Shaping a nanobody against a winged helix-turn-helix protein

The site posed a mixed chemical problem: an exposed tryptophan and several aliphatic side chains lay among acidic residues, beside a loop with backbone groups open to hydrogen bonding. A binder had to cover the greasy surface without stranding the nearby charges away from water. The target was a winged helix-turn-helix domain-containing protein from Holdemanella, possibly a single domain of it. All structures here were models, and every effect on binding was a prediction drawn from them, with nothing measured.

Target sequence: MLKENIVDDSYLQFQDILLNKKEETLSCKNIKYQLSKYECSILSLLIRSELNTVPIWLVIEKVWQNMVDVDVKTVSLYISYVNRKLKALDSKAYIKFDEENIELCVNI

Starting nanobody: QVQLVESGGGVVQPGRSLRLSCAASGSISNIRVMGWYRQAPGKQRELVASIFVKDGDTNYADSVKGRFTISRDNSKNTMYLQMNSLKPEDTAVYYCYALTLERRPSGSLVYRGYWGQGTQVTVSS

Predicted complex (target, then binder):
Amino acid sequence: MLKENIVDDSYLQFQDILLNKKEETLSCKNIKYQLSKYECSILSLLIRSELNTVPIWLVIEKVWQNMVDVDVKTVSLYISYVNRKLKALDSKAYIKFDEENIELCVNI
Amino acid sequence: QVQLVESGGGVVQPGRSLRLSCAASGSISNIRVMGWYRQAPGKQRELVASIFVKDGDTNYADSVKGRFTISRDNSKNTMYLQMNSLKPEDTAVYYCYALTLERRPSGSLVYRGYWGQGTQVTVSS
Repeated sequence: MLKENIVDDSYLQFQDILLNKKEETLSCKNIKYQLSKYECSILSLLIRSELNTVPIWLVIEKVWQNMVDVDVKTVSLYISYVNRKLKALDSKAYIKFDEENIELCVNI
Repeated sequence: QVQLVESGGGVVQPGRSLRLSCAASGSISNIRVMGWYRQAPGKQRELVASIFVKDGDTNYADSVKGRFTISRDNSKNTMYLQMNSLKPEDTAVYYCYALTLERRPSGSLVYRGYWGQGTQVTVSS
């Protein structure tokens, strides 16, 4: 029996970007970049979250599962990697980071 | 510096309920999150539910939404997991978990995870 809606939940869209969770790729305007596992998980979590905002503790729980210690600078480093790729794609999306939350935002 | 003690595990038939408890002690002022993970044989440990200490905001795995409820008693530093409508796939060791936010002597911030020893939950006829 057909179950296409289950197969298609590997794709997430926000504004001008498309995230393929299965292949771990980020695309905008026919340009595609490979993401690391952590980068893909961070973007996936942000796109799926209300107001595209996620508190840092939830990022740790969802992305750094089973880790003993996670330095806050490690989180900010991966955010910077994603932002670099978003800028290279000429996307209007970017991630804002502070010590409490991350937010997927749009430049106007 | 945080100690976690679980209780309430056991063997139950499908469709029944269990309530797990976790008491936290030690340097508890740094705890930001408390929660439950579980690990079934041959599988990796997975998040079940968590609760943010400051405002009580909760997070659940999709597989348990609507069946499990996490809560916390602020006065006792005790967290609970009410598990209703239990299924055989819920069989696992359930670990209490706490996430702290701590400042190192260097000034850098770190999130640290603390784990209980686990309590077995078995759902079978």

Numbering ran sequentially along each chain and followed no antibody scheme. At the outset, binder V33, F52, L99 and Y111 surrounded target W57, while binder residues 109 to 113 in CDR3 ran along target V68 to V72, joined by backbone hydrogen bonds. Each step edited the current lead, initially this design, and was compared with it. All edited positions were the binder's.

Step 1 changed V to E at position 33, F to I at position 52 and L to Y at position 109. Computed binding went down sharply, and no reliable pose emerged. Binder V33 in CDR1 and F52 in CDR2 had rested on target W57, and binder L109 on target V72. A carboxylate beside the tryptophan and the loss of an aromatic partner were plausible costs, though the edits could not be separated.

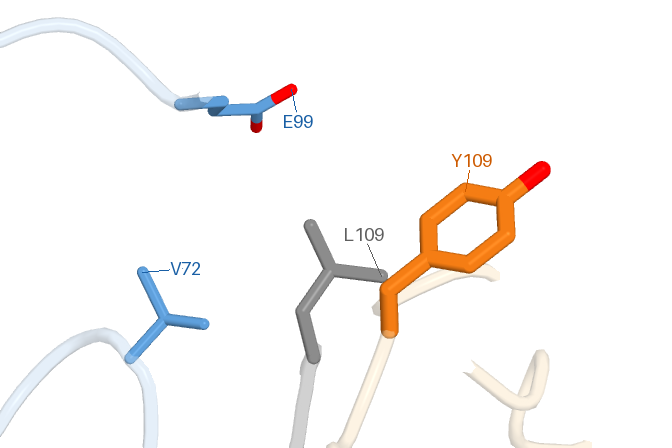
L109Y near target V72 and E99, with the variant laid onto the earlier pose, the old side chain gray, the new one orange and target residues blue. Throughout, dashed lines are the polar contacts of just the one model drawn; only those that persist from model to model count as bonds in the text.

Step 2, L to G at position 99, was strongly disfavored by the calculation. The complex could no longer be placed with confidence. This CDR3 leucine had covered target W57 and I60, so the starting arrangement apparently depended on a side chain there.

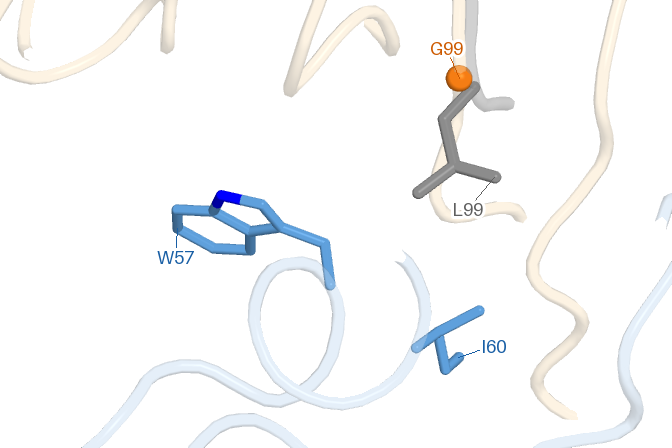
L99G beside target W57 and I60.

Step 3 combined N to Q at position 59, L to F at position 99 and R to K at position 112. Predicted affinity fell steeply, again without a dependable pose. The original residues had touched target L58, target W57 and I60, and target D69, respectively, the last through a salt bridge. Each replacement kept its chemical class but changed shape, and any could have spoiled the fit.

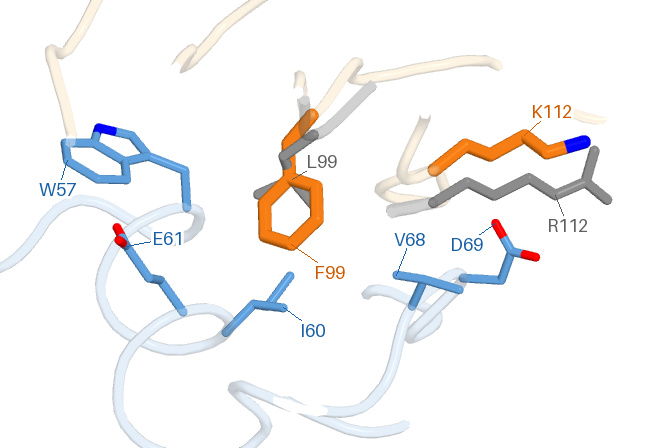
L99F and R112K with target W57, I60, E61, V68 and D69.

Step 4 changed F to Y at position 52 and G to A at position 113. Computed binding went up, and the variant became the current lead. Binder Y52 still lay against target W57, and binder A113 kept the backbone hydrogen bond to target V68. Alanine might have steadied the CDR3 backbone, but the unchanged contacts did not explain the gain or assign it to either edit.

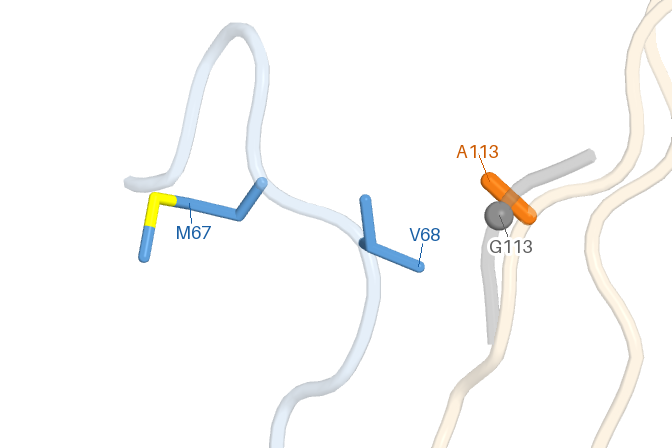
G113A next to target M67 and V68.

With L to K at position 99 in step 5, predicted affinity rose, and the edit was carried forward. The lysine traded leucine's packing on target W57 and I60 for a salt bridge to target E61, plausibly a good use of a position between greasy and acidic surfaces. Binder V33, R45 and N59 gained contacts with target E61, M67 and W57, respectively, while binder K54 lost a salt bridge to target E100.

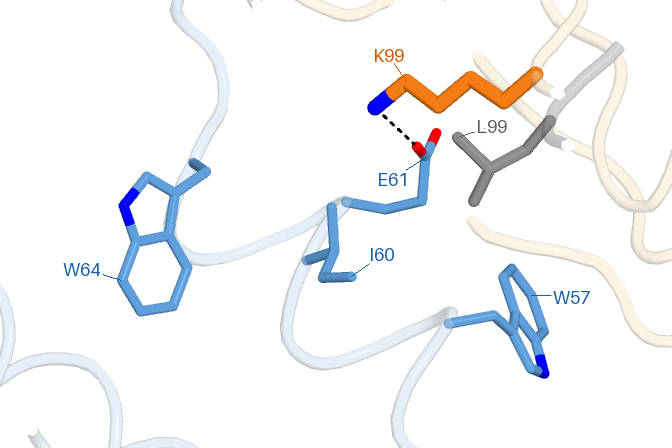
L99K among target W57, I60, E61 and W64.

Step 6 changed D to Y at position 57, K to G at position 99 and V to I at position 110. The calculation favored the combination, which became the current lead. Binder Y57 in CDR2 packed on target M1, where the aspartate had only grazed target W57. Binder G99 gave up the salt bridge, and binder I110 only brushed the target loop that valine had packed against.

The pose shifted: binder R32 formed a salt bridge with target E100, binder Y52 reached target P55, and binder S50 lost its hydrogen bond to target E61. Glycine at position 99, costly in step 2, thus seemed acceptable in this new setting, although no edit could be credited alone.

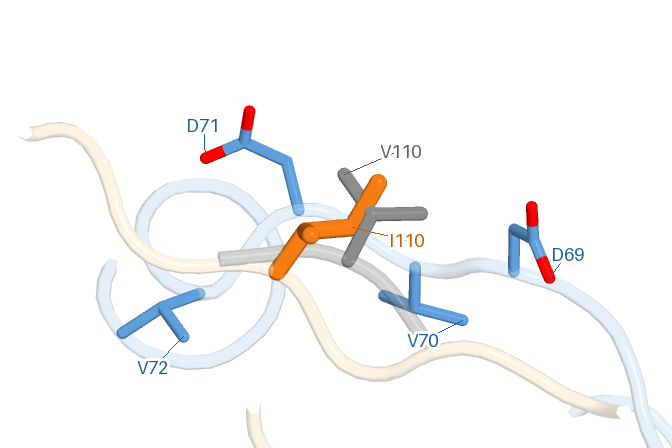
V110I along target D69, V70, D71 and V72.

Step 7 brought Y to M at position 52, K to N at position 54 and R to H at position 104. Predicted affinity fell a long way. Binder Y52 had covered target P55, W57 and L58 and hydrogen-bonded to the L58 backbone; methionine kept only P55. The shorter, mostly neutral histidine lost the arginine's salt bridge to target D71, while binder position 54 stayed marginal. Either loss could have mattered.

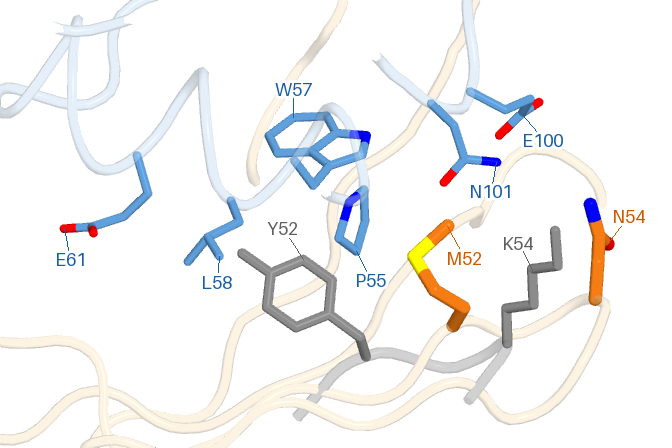
Y52M and K54N near target P55, W57, L58, E100 and N101.

In step 8 the edits were Y to F at position 57, L to H at position 109 and Y to V at position 111. Computed binding dropped heavily. Binder F57 lost target M1, whereas binder H109 held target V72 and added a hydrogen bond to target E99. Binder Y111 had nestled among target I56, W57, I60, V70, V72, V75 and E99, hydrogen-bonding to the E99 backbone. Valine packed only on I56 and I60, probably leaving that hollow underfilled.

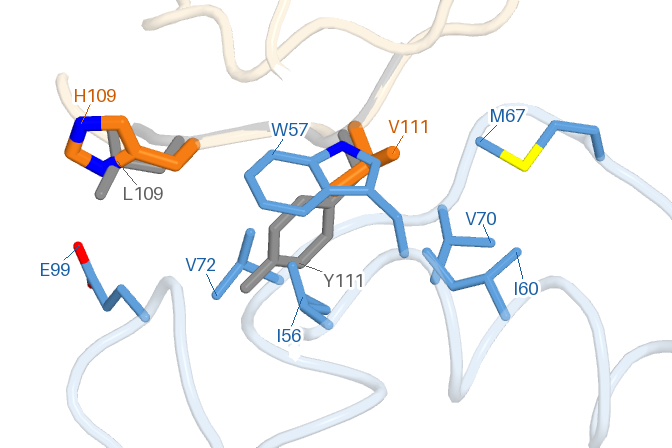
Y111V and L109H with target I56, W57, I60, V70, V72 and E99.

Step 9 changed Y to H at position 57, G to A at position 99 and R to P at position 104, a set the calculation strongly disfavored. Binder H57 did not hold target M1, and proline could not replace the salt bridge to target D71. Binder A99, like glycine, hardly met target W57. A new hydrogen bond from binder S108 to target D71 evidently did not compensate.

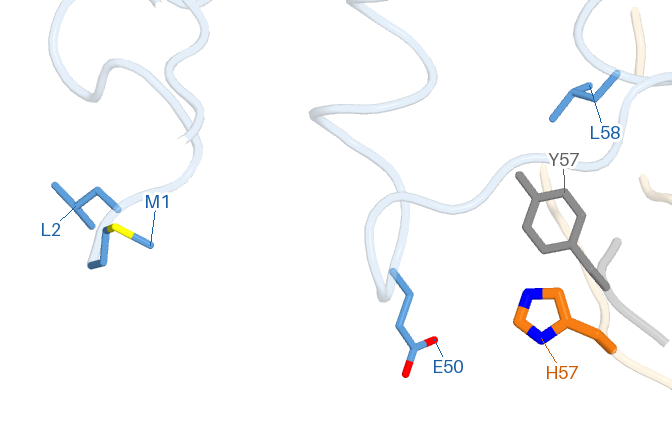
Y57H near target M1, L2, E50 and L58.

Step 10 paired Y to D at position 57 with G to M at position 99 and S to D at position 106. Predicted affinity fell substantially. Methionine packed on target W57, I60 and E61, but neither new aspartate found a steady partner, and binder R32 lost target E100. Refilling position 99 may have undone the shifted pose, and extra negative charge may have suited this acidic site poorly.

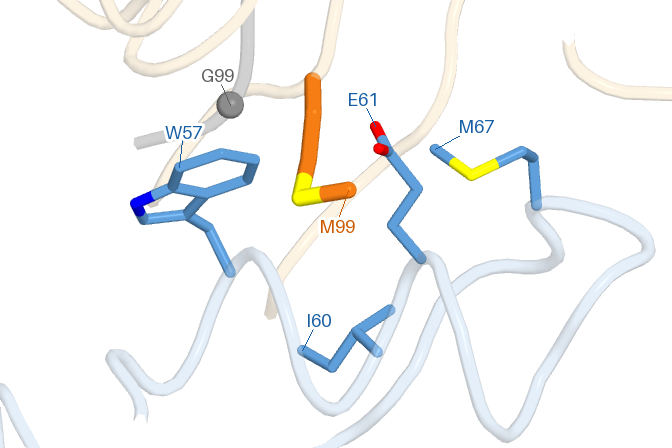
G99M against target W57, I60, E61 and M67.

Step 11 changed Y to I at position 97, I to L at position 110 and R to G at position 112, all in CDR3. Computed binding went far down. Binder I97 still touched target M67, but binder L110 lost even light contact with the target loop. Glycine gave up the arginine's packing on target D69, removing a positive charge and perhaps loosening the paired backbone.

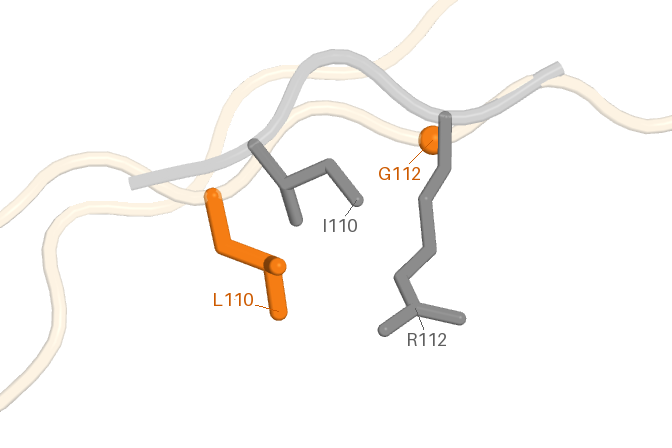
I110L and R112G, with the old binder laid onto the new pose and no target residue near enough to draw.

Step 12, R to Y at position 32 with L to V at position 109, was heavily disfavored by the calculation. No trustworthy pose remained. Binder R32 in CDR1 had lain on target W57 and paired with target E100, a charge pairing that tyrosine could not make. Valine also shortened the side chain facing target V72.

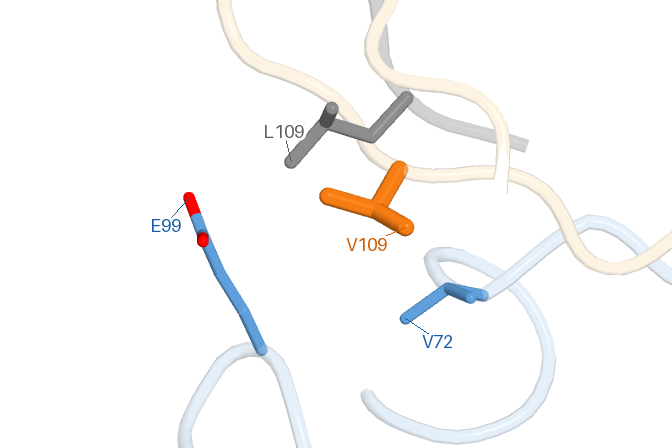
L109V near target V72 and E99.

Step 13 changed D to E at position 55, G to T at position 99 and T to I at position 100. Predicted affinity fell markedly. The pose moved, binder T99 only skimmed target N66, and binder I100 lost the backbone hydrogen bond that threonine had made to target W57. Binder E55 lost a faint contact with target M1. Added bulk in CDR3 might have displaced the loop.

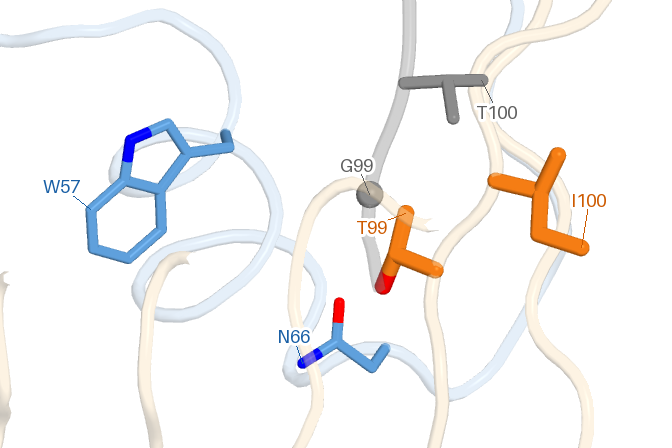
G99T and T100I with target W57 and N66.

Step 14 combined R to Y at position 32, Y to L at position 97 and Y to M at position 111. Computed binding went down severely, leaving the pose uncertain. The edits removed the charge facing target E100, the ring on target M67 and the ring beside target I56 and I60, so several explanations remained open.

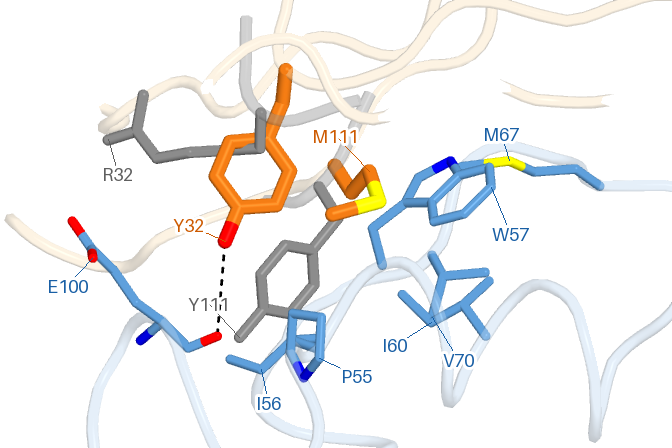
Y111M and R32Y near target P55, I56, W57, I60, M67, V70 and E100.

For Y to R at position 52 alone, in step 15, predicted affinity fell sharply. Arginine stayed on target W57 and hydrogen-bonded to target N101, but lost target P55 and L58. Binder K54 gained a salt bridge to target E100, while binder R104 lost its own to target D71. In this pose, the patch seemed to prefer tyrosine's broad ring to a flexible cation.

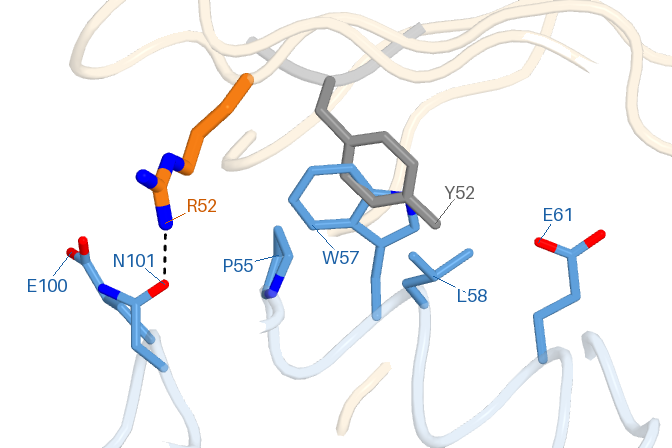
Y52R among target P55, W57, L58, E61, E100 and N101.

Step 16 made only the R to Y edit at position 32, which the calculation strongly disfavored. The model again failed to settle on a pose. Replacing the residue that spanned target W57 and E100 was therefore enough to account for steps 12 and 14, leaving their other edits unjudged.

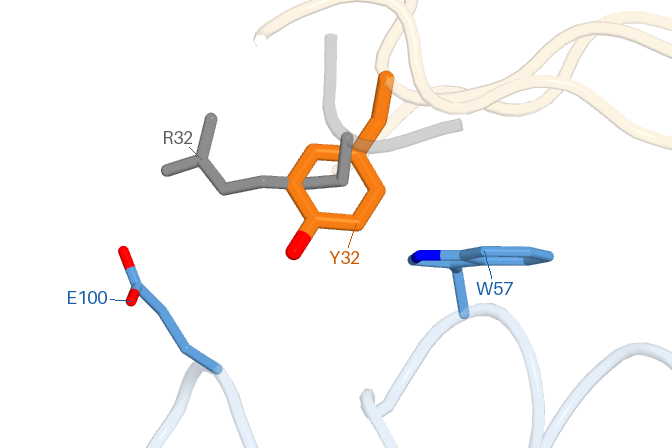
R32Y beside target W57 and E100.

Step 17 changed D to N at position 55 and Y to W at position 111. Computed binding went down by a wide margin. Binder N55 made no steady contact. Tryptophan kept target W57, I60 and V70 and hydrogen-bonded to target N66, but lost target I56, V72, V75 and E99. Together with the valine variant, this suggested that the hollow matched tyrosine's shape and hydroxyl, though neither edit was tested alone.

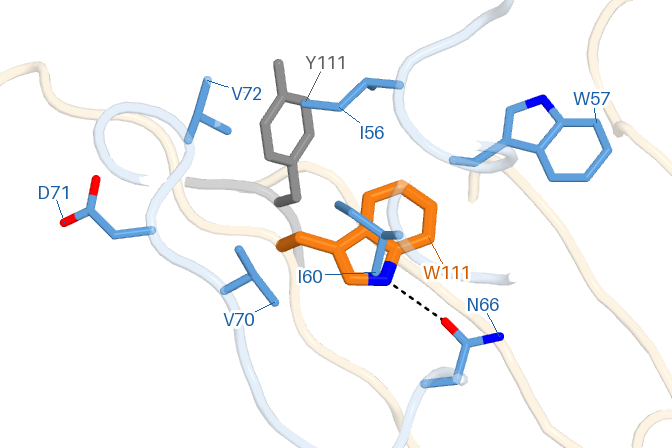
Y111W with target I56, W57, I60, N66, V70, D71 and V72.

In step 18, R to K at position 32, predicted affinity fell, though less than with tyrosine. Lysine kept the contact with target W57 and the salt bridge to target E100, but no longer packed on E100. Positive charge apparently did much of the work, with arginine's flat guanidinium adding a better fit.

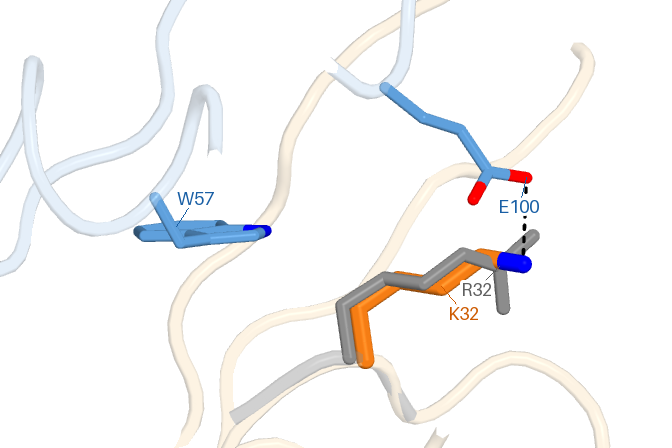
R32K beside target W57 and E100.

The best design overall was the one from step 6, with a confidently modeled interface and predicted affinity far above the start. It carried Y52, Y57, G99, I110 and A113 as its edited residues.

Final nanobody: QVQLVESGGGVVQPGRSLRLSCAASGSISNIRVMGWYRQAPGKQRELVASIYVKDGYTNYADSVKGRFTISRDNSKNTMYLQMNSLKPEDTAVYYCYAGTLERRPSGSLIYRAYWGQGTQVTVSS

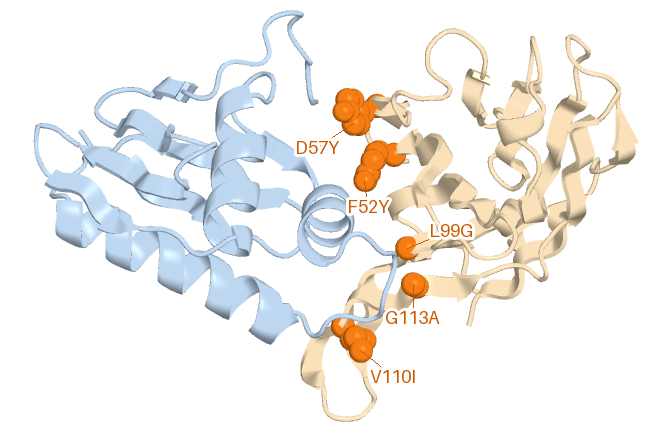
The final complex, with the target pale blue, the binder pale orange and side chains differing from the start as orange spheres.

The predictions favored a binder that surrounded target W57 and met the acids at the site's edges with positive charge. The clearest preferences were arginine at binder position 32, spanning target W57 and E100, and tyrosine at position 52, covering target P55 to L58. Combined edits also pointed to binder Y111 in the hydrophobic hollow, Y57 on target M1 and R104 opposite target D71, with binder L109, Y111 and A113 hydrogen-bonding to the target loop through the backbone.

Binder position 99 depended on context: lysine beat leucine before the pose shifted, and glycine served afterward. The predictions argued against removing the arginines, reshaping those tyrosines, or trading the established contacts for hydrogen bonds to target E61, which recurred in disfavored variants.